The target was a DUF736 domain-containing protein from Sphingobium, possibly just one domain of it: MHIGKFRKVIGGYAGRLQTLSLDLDIRVLPAGRKASATAPDWHVVLARGDARIDVGCGWTRTSDKAGPFIALLLDCPSFSRPLRANLMRSDRNPADHALLWSRSLPRPREAQP

The starting design was an 82-residue minibinder: GLREIDDLIQTFRLLRFMAAKGDPAQAALLREILRALRRLRRAEGRASRRDLRRAERLLRRFAREFPGFVTEEEVREFMRSL

Co-folded model of the target and the binder:
């Protein structure tokens, strides 16, 4: 499901997240120097107003099928669970990126037929 | 062009709030960078060689002193876009 439209900018990504209940201007910024190998590569922040509001983080990943993408995790105190979405390059316009959401699926491999 | 300047101003404004908690030298350099970028923005494509060299120098210094945010190659690409 497409829940946002983003563009590559110098120093990260800029875009808009739009769902039935959310309409947010978002920047995906580099995390800088990492304290550990598992630390996020990206911070996700609101781009609106004078204050910085951190709303999540991200990791650069590679899919055998889709190539490189950014796995985003967004959270706030009002969420019952974190929102997981992938930031993927659009084939239609190379500067454009799509934010793709899917509902969490149970993932023990043995639990599915 | 002017969009690249606006995008980078926004990036550094947001990074400056991170610096408030930990590193006065980083915050000071970000302030200087923002001043230099705003000067380029006001020139609307007609920035002097001096202003361009100062912006590039500050951006390269930031990339070297605070790695992981922007690279020297990204700085080079930004300067080519002006």
């Amino acid at each position: 499901m497409h829940i946002g439209k983003f563009r590559k900018v110098i120093g990260g990504y800029a875009g808009r997240l739009q769902t039935l209940s959310l309409d947010l201007d978002i920047r995906v910024l580099p995390a800088g120097r990492k304290a550990s190998a598992t630390a996020p590569d990206w911070h996700v922040v609101l781009a609106r107003g004078d204050a910085r509001i951190d709303v999540g983080c991200g990791w650069t990943r590679t899919s055998d099928k889709a190539g490189p993408f950014i796995a985003l995790l967004l959270d706030c105190p009002s969420f019952s669970r974190p929102l997981r979405a992938n930031l993927m390059r659009s084939d239609r316009n190379p500067a454009d990126h799509a934010l793709l959401w899917s509902r969490s699926l149970p993932r023990p491999r043995e639990a599915q037929p | 062009g002017l969009r690249e300047i606006d995008d980078l101003i926004q990036t550094f404004r947001l990074l400056r709030f991170m610096a408030a908690k930990g590193d006065p030298a980083q915050a000071a350099l970000l302030r200087e960078i923002l001043r230099a970028l705003r000067r380029l923005r006001r020139a609307e494509g007609r920035a002097s060689r001096r202003d361009l060299r100062r912006a590039e120098r500050l951006l390269r210094r930031f990339a070297r002193e605070f790695p992981g945010f922007v690279t020297e190659e990204e700085v080079r690409e930004f300067m080519r876009s002006l």

The site on the target ran across strands and loops. It offered hydrophobic side chains at V9, I10, L29 and V45, positive charges at R7, K8, R27 and R52, and acids at D50 and D54. The binder met it mainly with helix 1, helped by a loop and helix 4. All structures and outcomes here were computed, and real binding may differ. Each round made one or two swaps in the best design so far, which we'll call the template.

We began in binder helix 1 with T11→L, replacing a threonine that hydrogen-bonded to target R27. Predicted affinity held about level, and the template stayed. The leucine only grazed target I10, G11, R27 and L29, but binder Q10 picked up a hydrogen bond to R27, which may have compensated.

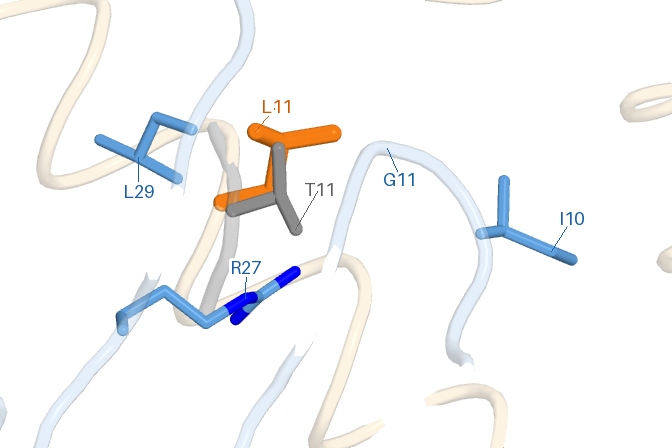
T11→L is shown near target I10, G11, R27 and L29, with the old side chain gray, the new one orange and target residues blue. Here and below, any dashes link polar atoms that lie close in one sampled model; some don't hold up in repeat predictions, and the text doesn't count them.

Round two tried E74→Y in helix 4, where the glutamate lay against target I10. Predicted affinity fell sharply. The variant could not be placed reliably on the target, so there were no contacts to interpret. Perhaps the ring was too bulky, or the negative charge was missed near target K8.

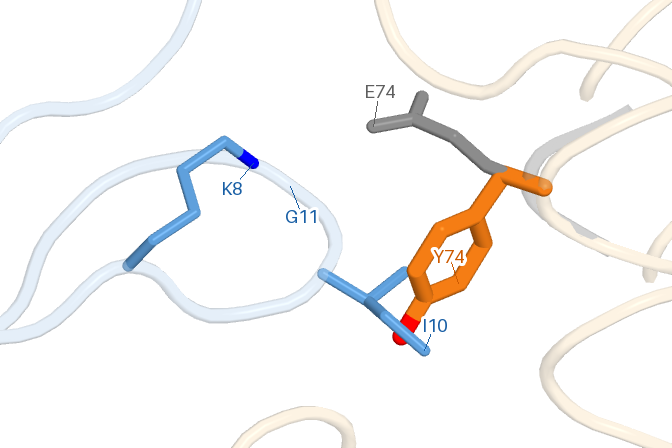
E74→Y is overlaid on the template's pose, beside target K8, I10 and G11.

Next came M18→R in helix 1, at a methionine resting on target R52. It came out ahead in the prediction and became the template. The arginine packed against target H43, hydrogen-bonded to it and formed a salt bridge with D54, suggesting that this patch suited a polar side chain. Binder T11 and L15 also settled against target G11 and L29, respectively.

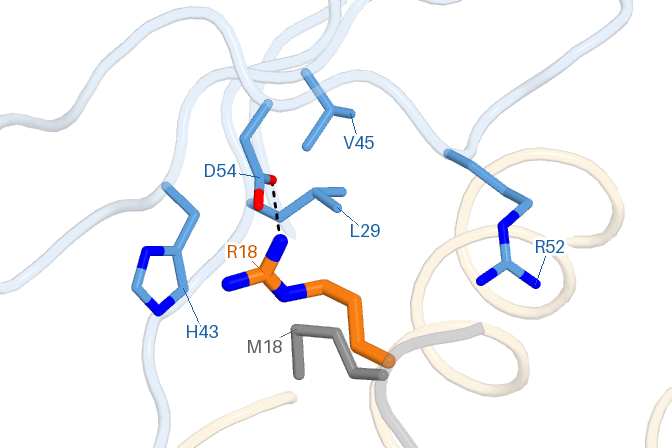
M18→R is shown among target L29, H43, V45, R52 and D54.

Round four moved next door with F17→I, where the ring had touched target A51 and R52. Predicted affinity rose steeply, and the swap was kept. Isoleucine touched the same pair, while binder L14 lost contact with target V45 and binder R18 lost its hydrogen bond to H43. Those contacts did not explain the gain, though a smaller side chain may have fitted the loop more easily.

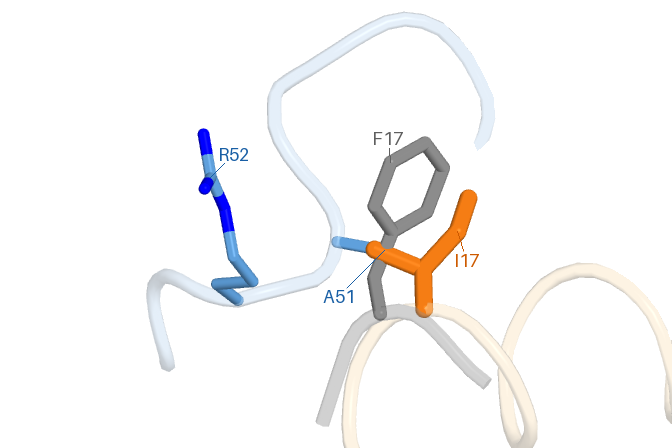
F17→I is shown beside target A51 and R52.

Round five paired D7→L with E74→Y. Binder D7, in helix 1, had a salt bridge to target R7 and touched V9; E74 now had one to target K8 and touched I10. The pair came out far behind in the prediction, with no dependable binding pose. Losing both acids plausibly hurt, but E74→Y had been damaging alone, so the cost of D7→L remained unknown.

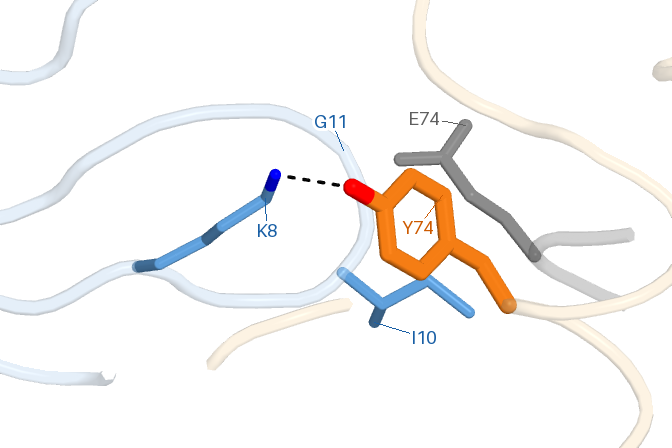
E74→Y is shown with target K8, I10 and G11.

In round six, R18→Y replaced an arginine that touched target H43, hydrogen-bonded to the A51 backbone and paired with D54. Predicted affinity fell a long way. Tyrosine lay against target H43 and R52 without those polar bonds, and its large, rigid ring may have fitted poorly.

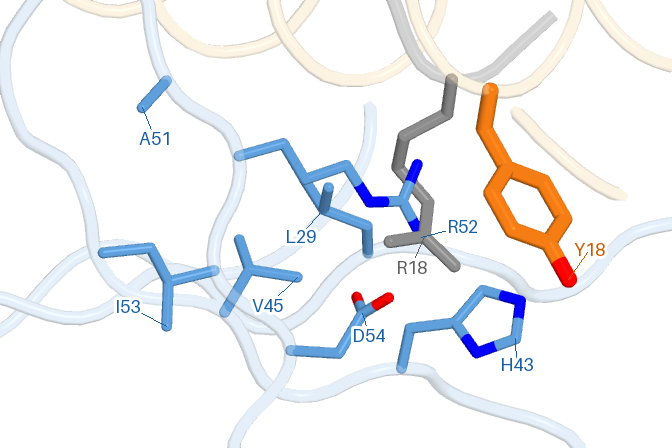
R18→Y is shown with target residues including H43, A51, R52 and D54.

Then came F69→Y in the binder's loop, where the ring lay along target P30, A31 and G32. The prediction hardly moved, and the template kept F69. Tyrosine made the same contacts, so its hydroxyl apparently added little.

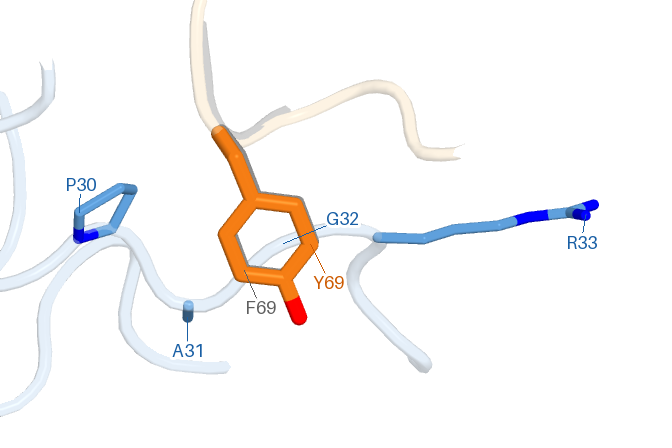
F69→Y is shown along target P30, A31, G32 and R33.

Round eight tried R18→H, again replacing the arginine that engaged target H43, A51 and D54. Predicted affinity was about unchanged, and arginine stayed. Histidine simply leaned on target R52, and binder E74 slipped off target I10. The D54 salt bridge thus looked dispensable, making bulk the likelier trouble with tyrosine.

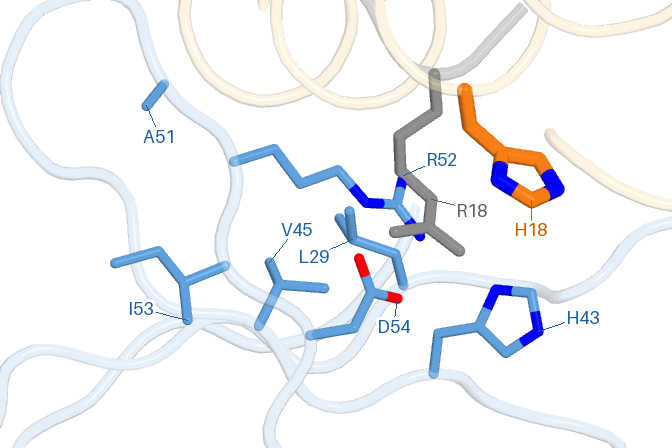
R18→H is shown with target residues including H43, A51, R52 and D54.

Round nine made Q10→E in helix 1, at a glutamine that only brushed target R27 and A47. Predicted affinity rose, giving a new template. The glutamate packed against target R27, and binder D7 gained a salt bridge to that same arginine. Extra negative charge probably suited this positive patch.

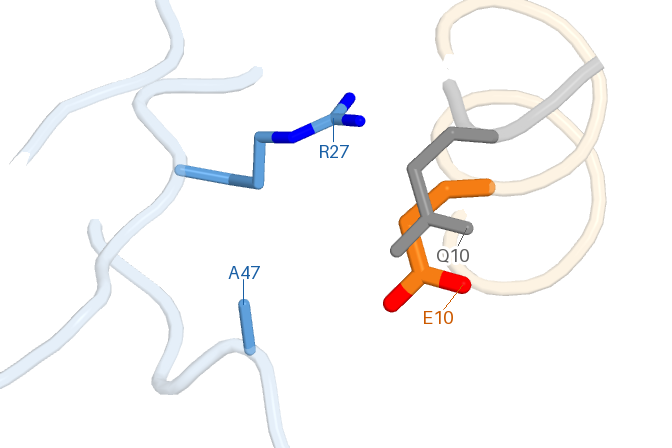
Q10→E is shown beside target R27 and A47.

Farther along helix 1, L15→M changed a leucine in faint contact with target P30 and R52. This came out behind in the prediction. Methionine reached P30 and binder R18 regained its bridge to target D54, but binder R13 lost its hold on target G49 and D50. That loss may have outweighed the gains.

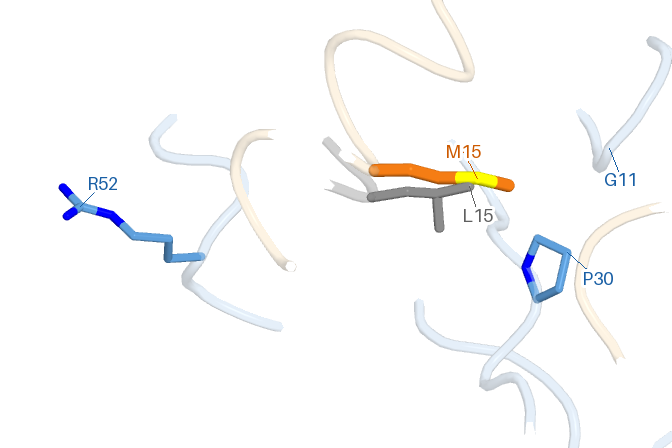
L15→M is shown near target G11, P30 and R52.

Round eleven reversed a charge in helix 1 with R3→E, where the arginine sat against the likewise positive target R7. Predicted affinity fell heavily. The glutamate found no lasting partner. Although binder L15 gained contact with target L29, binder D7 lost its bridge to R27 and binder R13 let go of D50. The arginine may have helped seat the helix despite the repulsion.

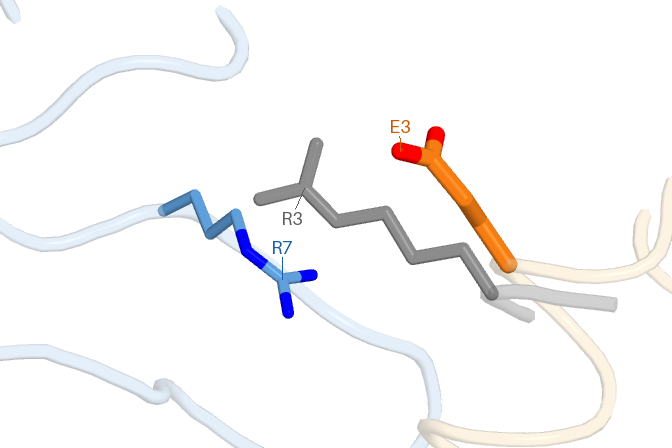
R3→E is shown beside target R7.

In the binder's loop, P67→L replaced a proline that skimmed target R33. The variant came out behind in the prediction. It made a backbone-to-backbone hydrogen bond with R33, and binder L15 met target L29, but the bridge from binder D7 to target R27 disappeared. Proline's stiffness may have kept the loop in a useful shape.

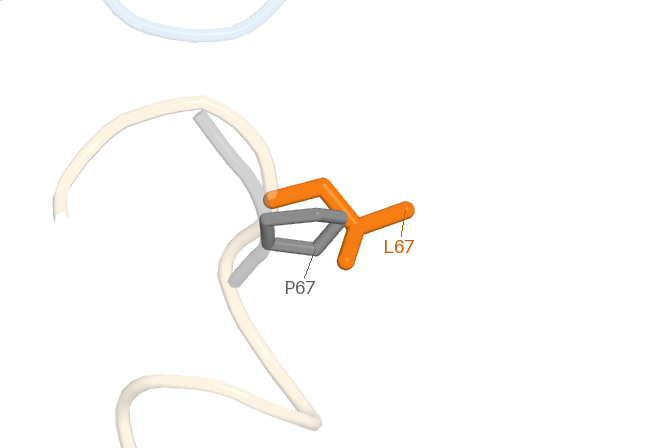
P67→L is shown with no target residue near enough to draw.

Round thirteen combined L8→A and F69→Y. Binder L8, in helix 1, had pressed on target I10, and F69 on P30, A31 and G32. The pair came out ahead in the prediction, and both entered the template. Tyrosine kept the ring's contacts, while alanine scarcely reached I10. Binder F12 now packed on I10 and T11 hydrogen-bonded to its backbone, as binder E74 and R3 lost their packing on target I10 and R7. The smaller alanine may have let I10 settle differently, though F69→Y had been tested alone only on an older template, so the credit stayed uncertain.

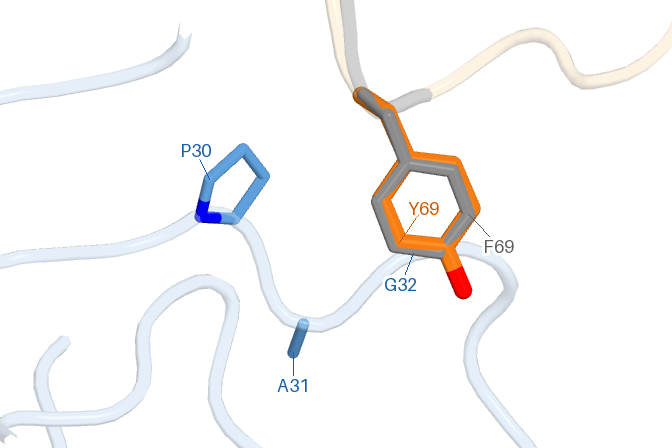
F69→Y is shown against target P30, A31 and G32.

On this template, L15→M was tried again, with the leucine still just brushing target P30 and R52. Predicted affinity stayed about level, and leucine remained. Methionine now touched target G11 and binder L59 reached I10, while binder T11 lost its bond to I10 and binder Y69 left P30. These changes seemed to cancel, so the swap's effect apparently depended on its surroundings.

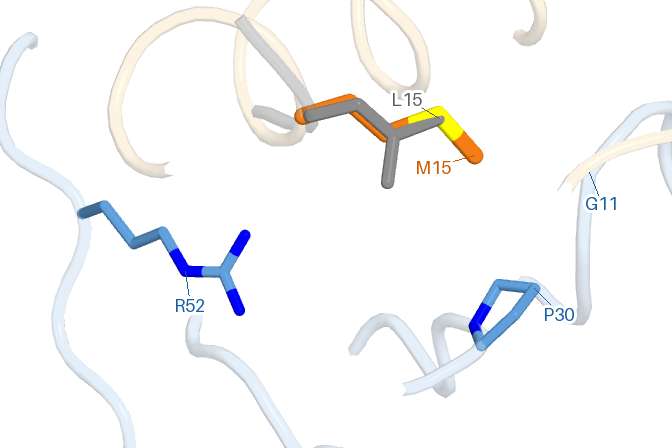
L15→M is shown with target G11, P30 and R52.

Round fifteen made R18→Q, where the arginine now lay against target H43 and the like-charged R52. The prediction was roughly a tie, leaving the template as it was. Glutamine touched only R52, and relief from repulsion may have offset the lost packing.

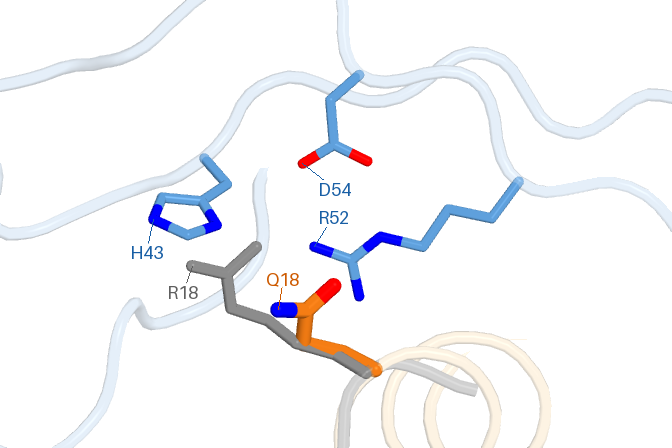
R18→Q is shown near target H43, R52 and D54.

Round sixteen joined T11→Y with E74→L. Binder T11 had touched target G11 and hydrogen-bonded to R27 and the I10 backbone; E74 had paired with target K8 and bonded to the G11 backbone. Predicted affinity fell sharply. Tyrosine spread over target I10, G11, L29 and P30, leucine made no stable contact, and binder Y69 lost target P30. The missing polar bonds were a likely cause, but neither swap could be blamed alone.

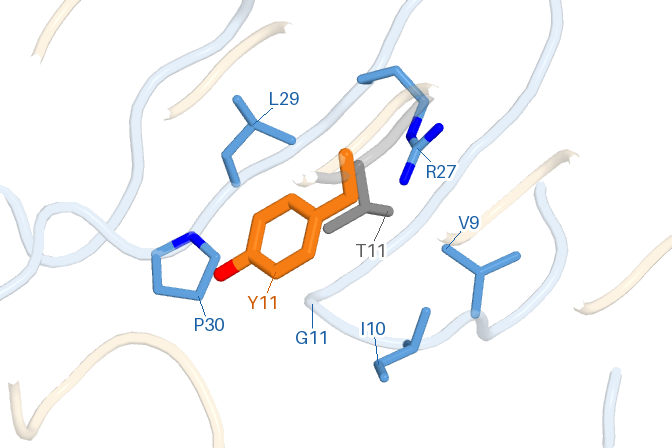
T11→Y is shown among target V9, I10, G11, R27, L29 and P30.

The best design was therefore the template from round thirteen, far ahead of the start in the prediction. It carried L8→A, Q10→E, F17→I, M18→R and F69→Y: GLREIDDAIETFRLLRIRAAKGDPAQAALLREILRALRRLRRAEGRASRRDLRRAERLLRRFAREFPGYVTEEEVREFMRSL

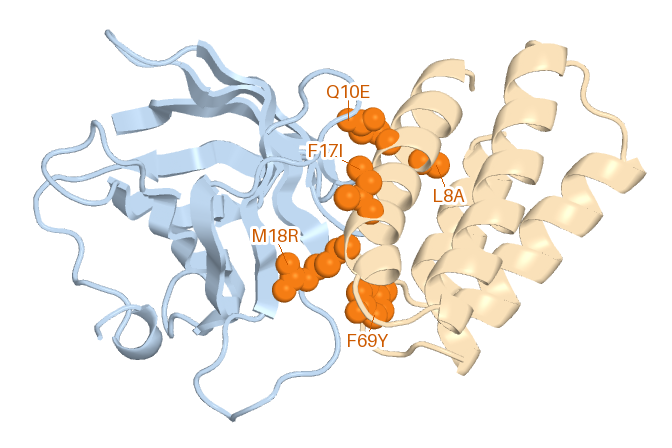
The final complex is shown with the target pale blue, the binder pale orange and side chains that differ from the start as orange spheres.

So what did this target want? The predictions favored a binder that met its positive residues with acids: D7 at target R7 and R27, E10 at R27, and E74 at K8. Binder T11 and R13 added hydrogen bonds to the backbones of target loops. Hydrophobic side chains supplied the packing, with binder F12 and F78 on target I10, L14 across R27, L29, V45 and R52, and either phenylalanine or tyrosine at 69 along P30 to G32.

The predictions also favored isoleucine over phenylalanine at binder position 17, possibly a small residue at 8, and a polar one at 18, where arginine, histidine and glutamine fared alike. They argued against tyrosine at 18 or 74, glutamate at 3, leucine in place of P67, and giving up the polar bonds at 11 and 74 together. Methionine at 15 was at best neutral.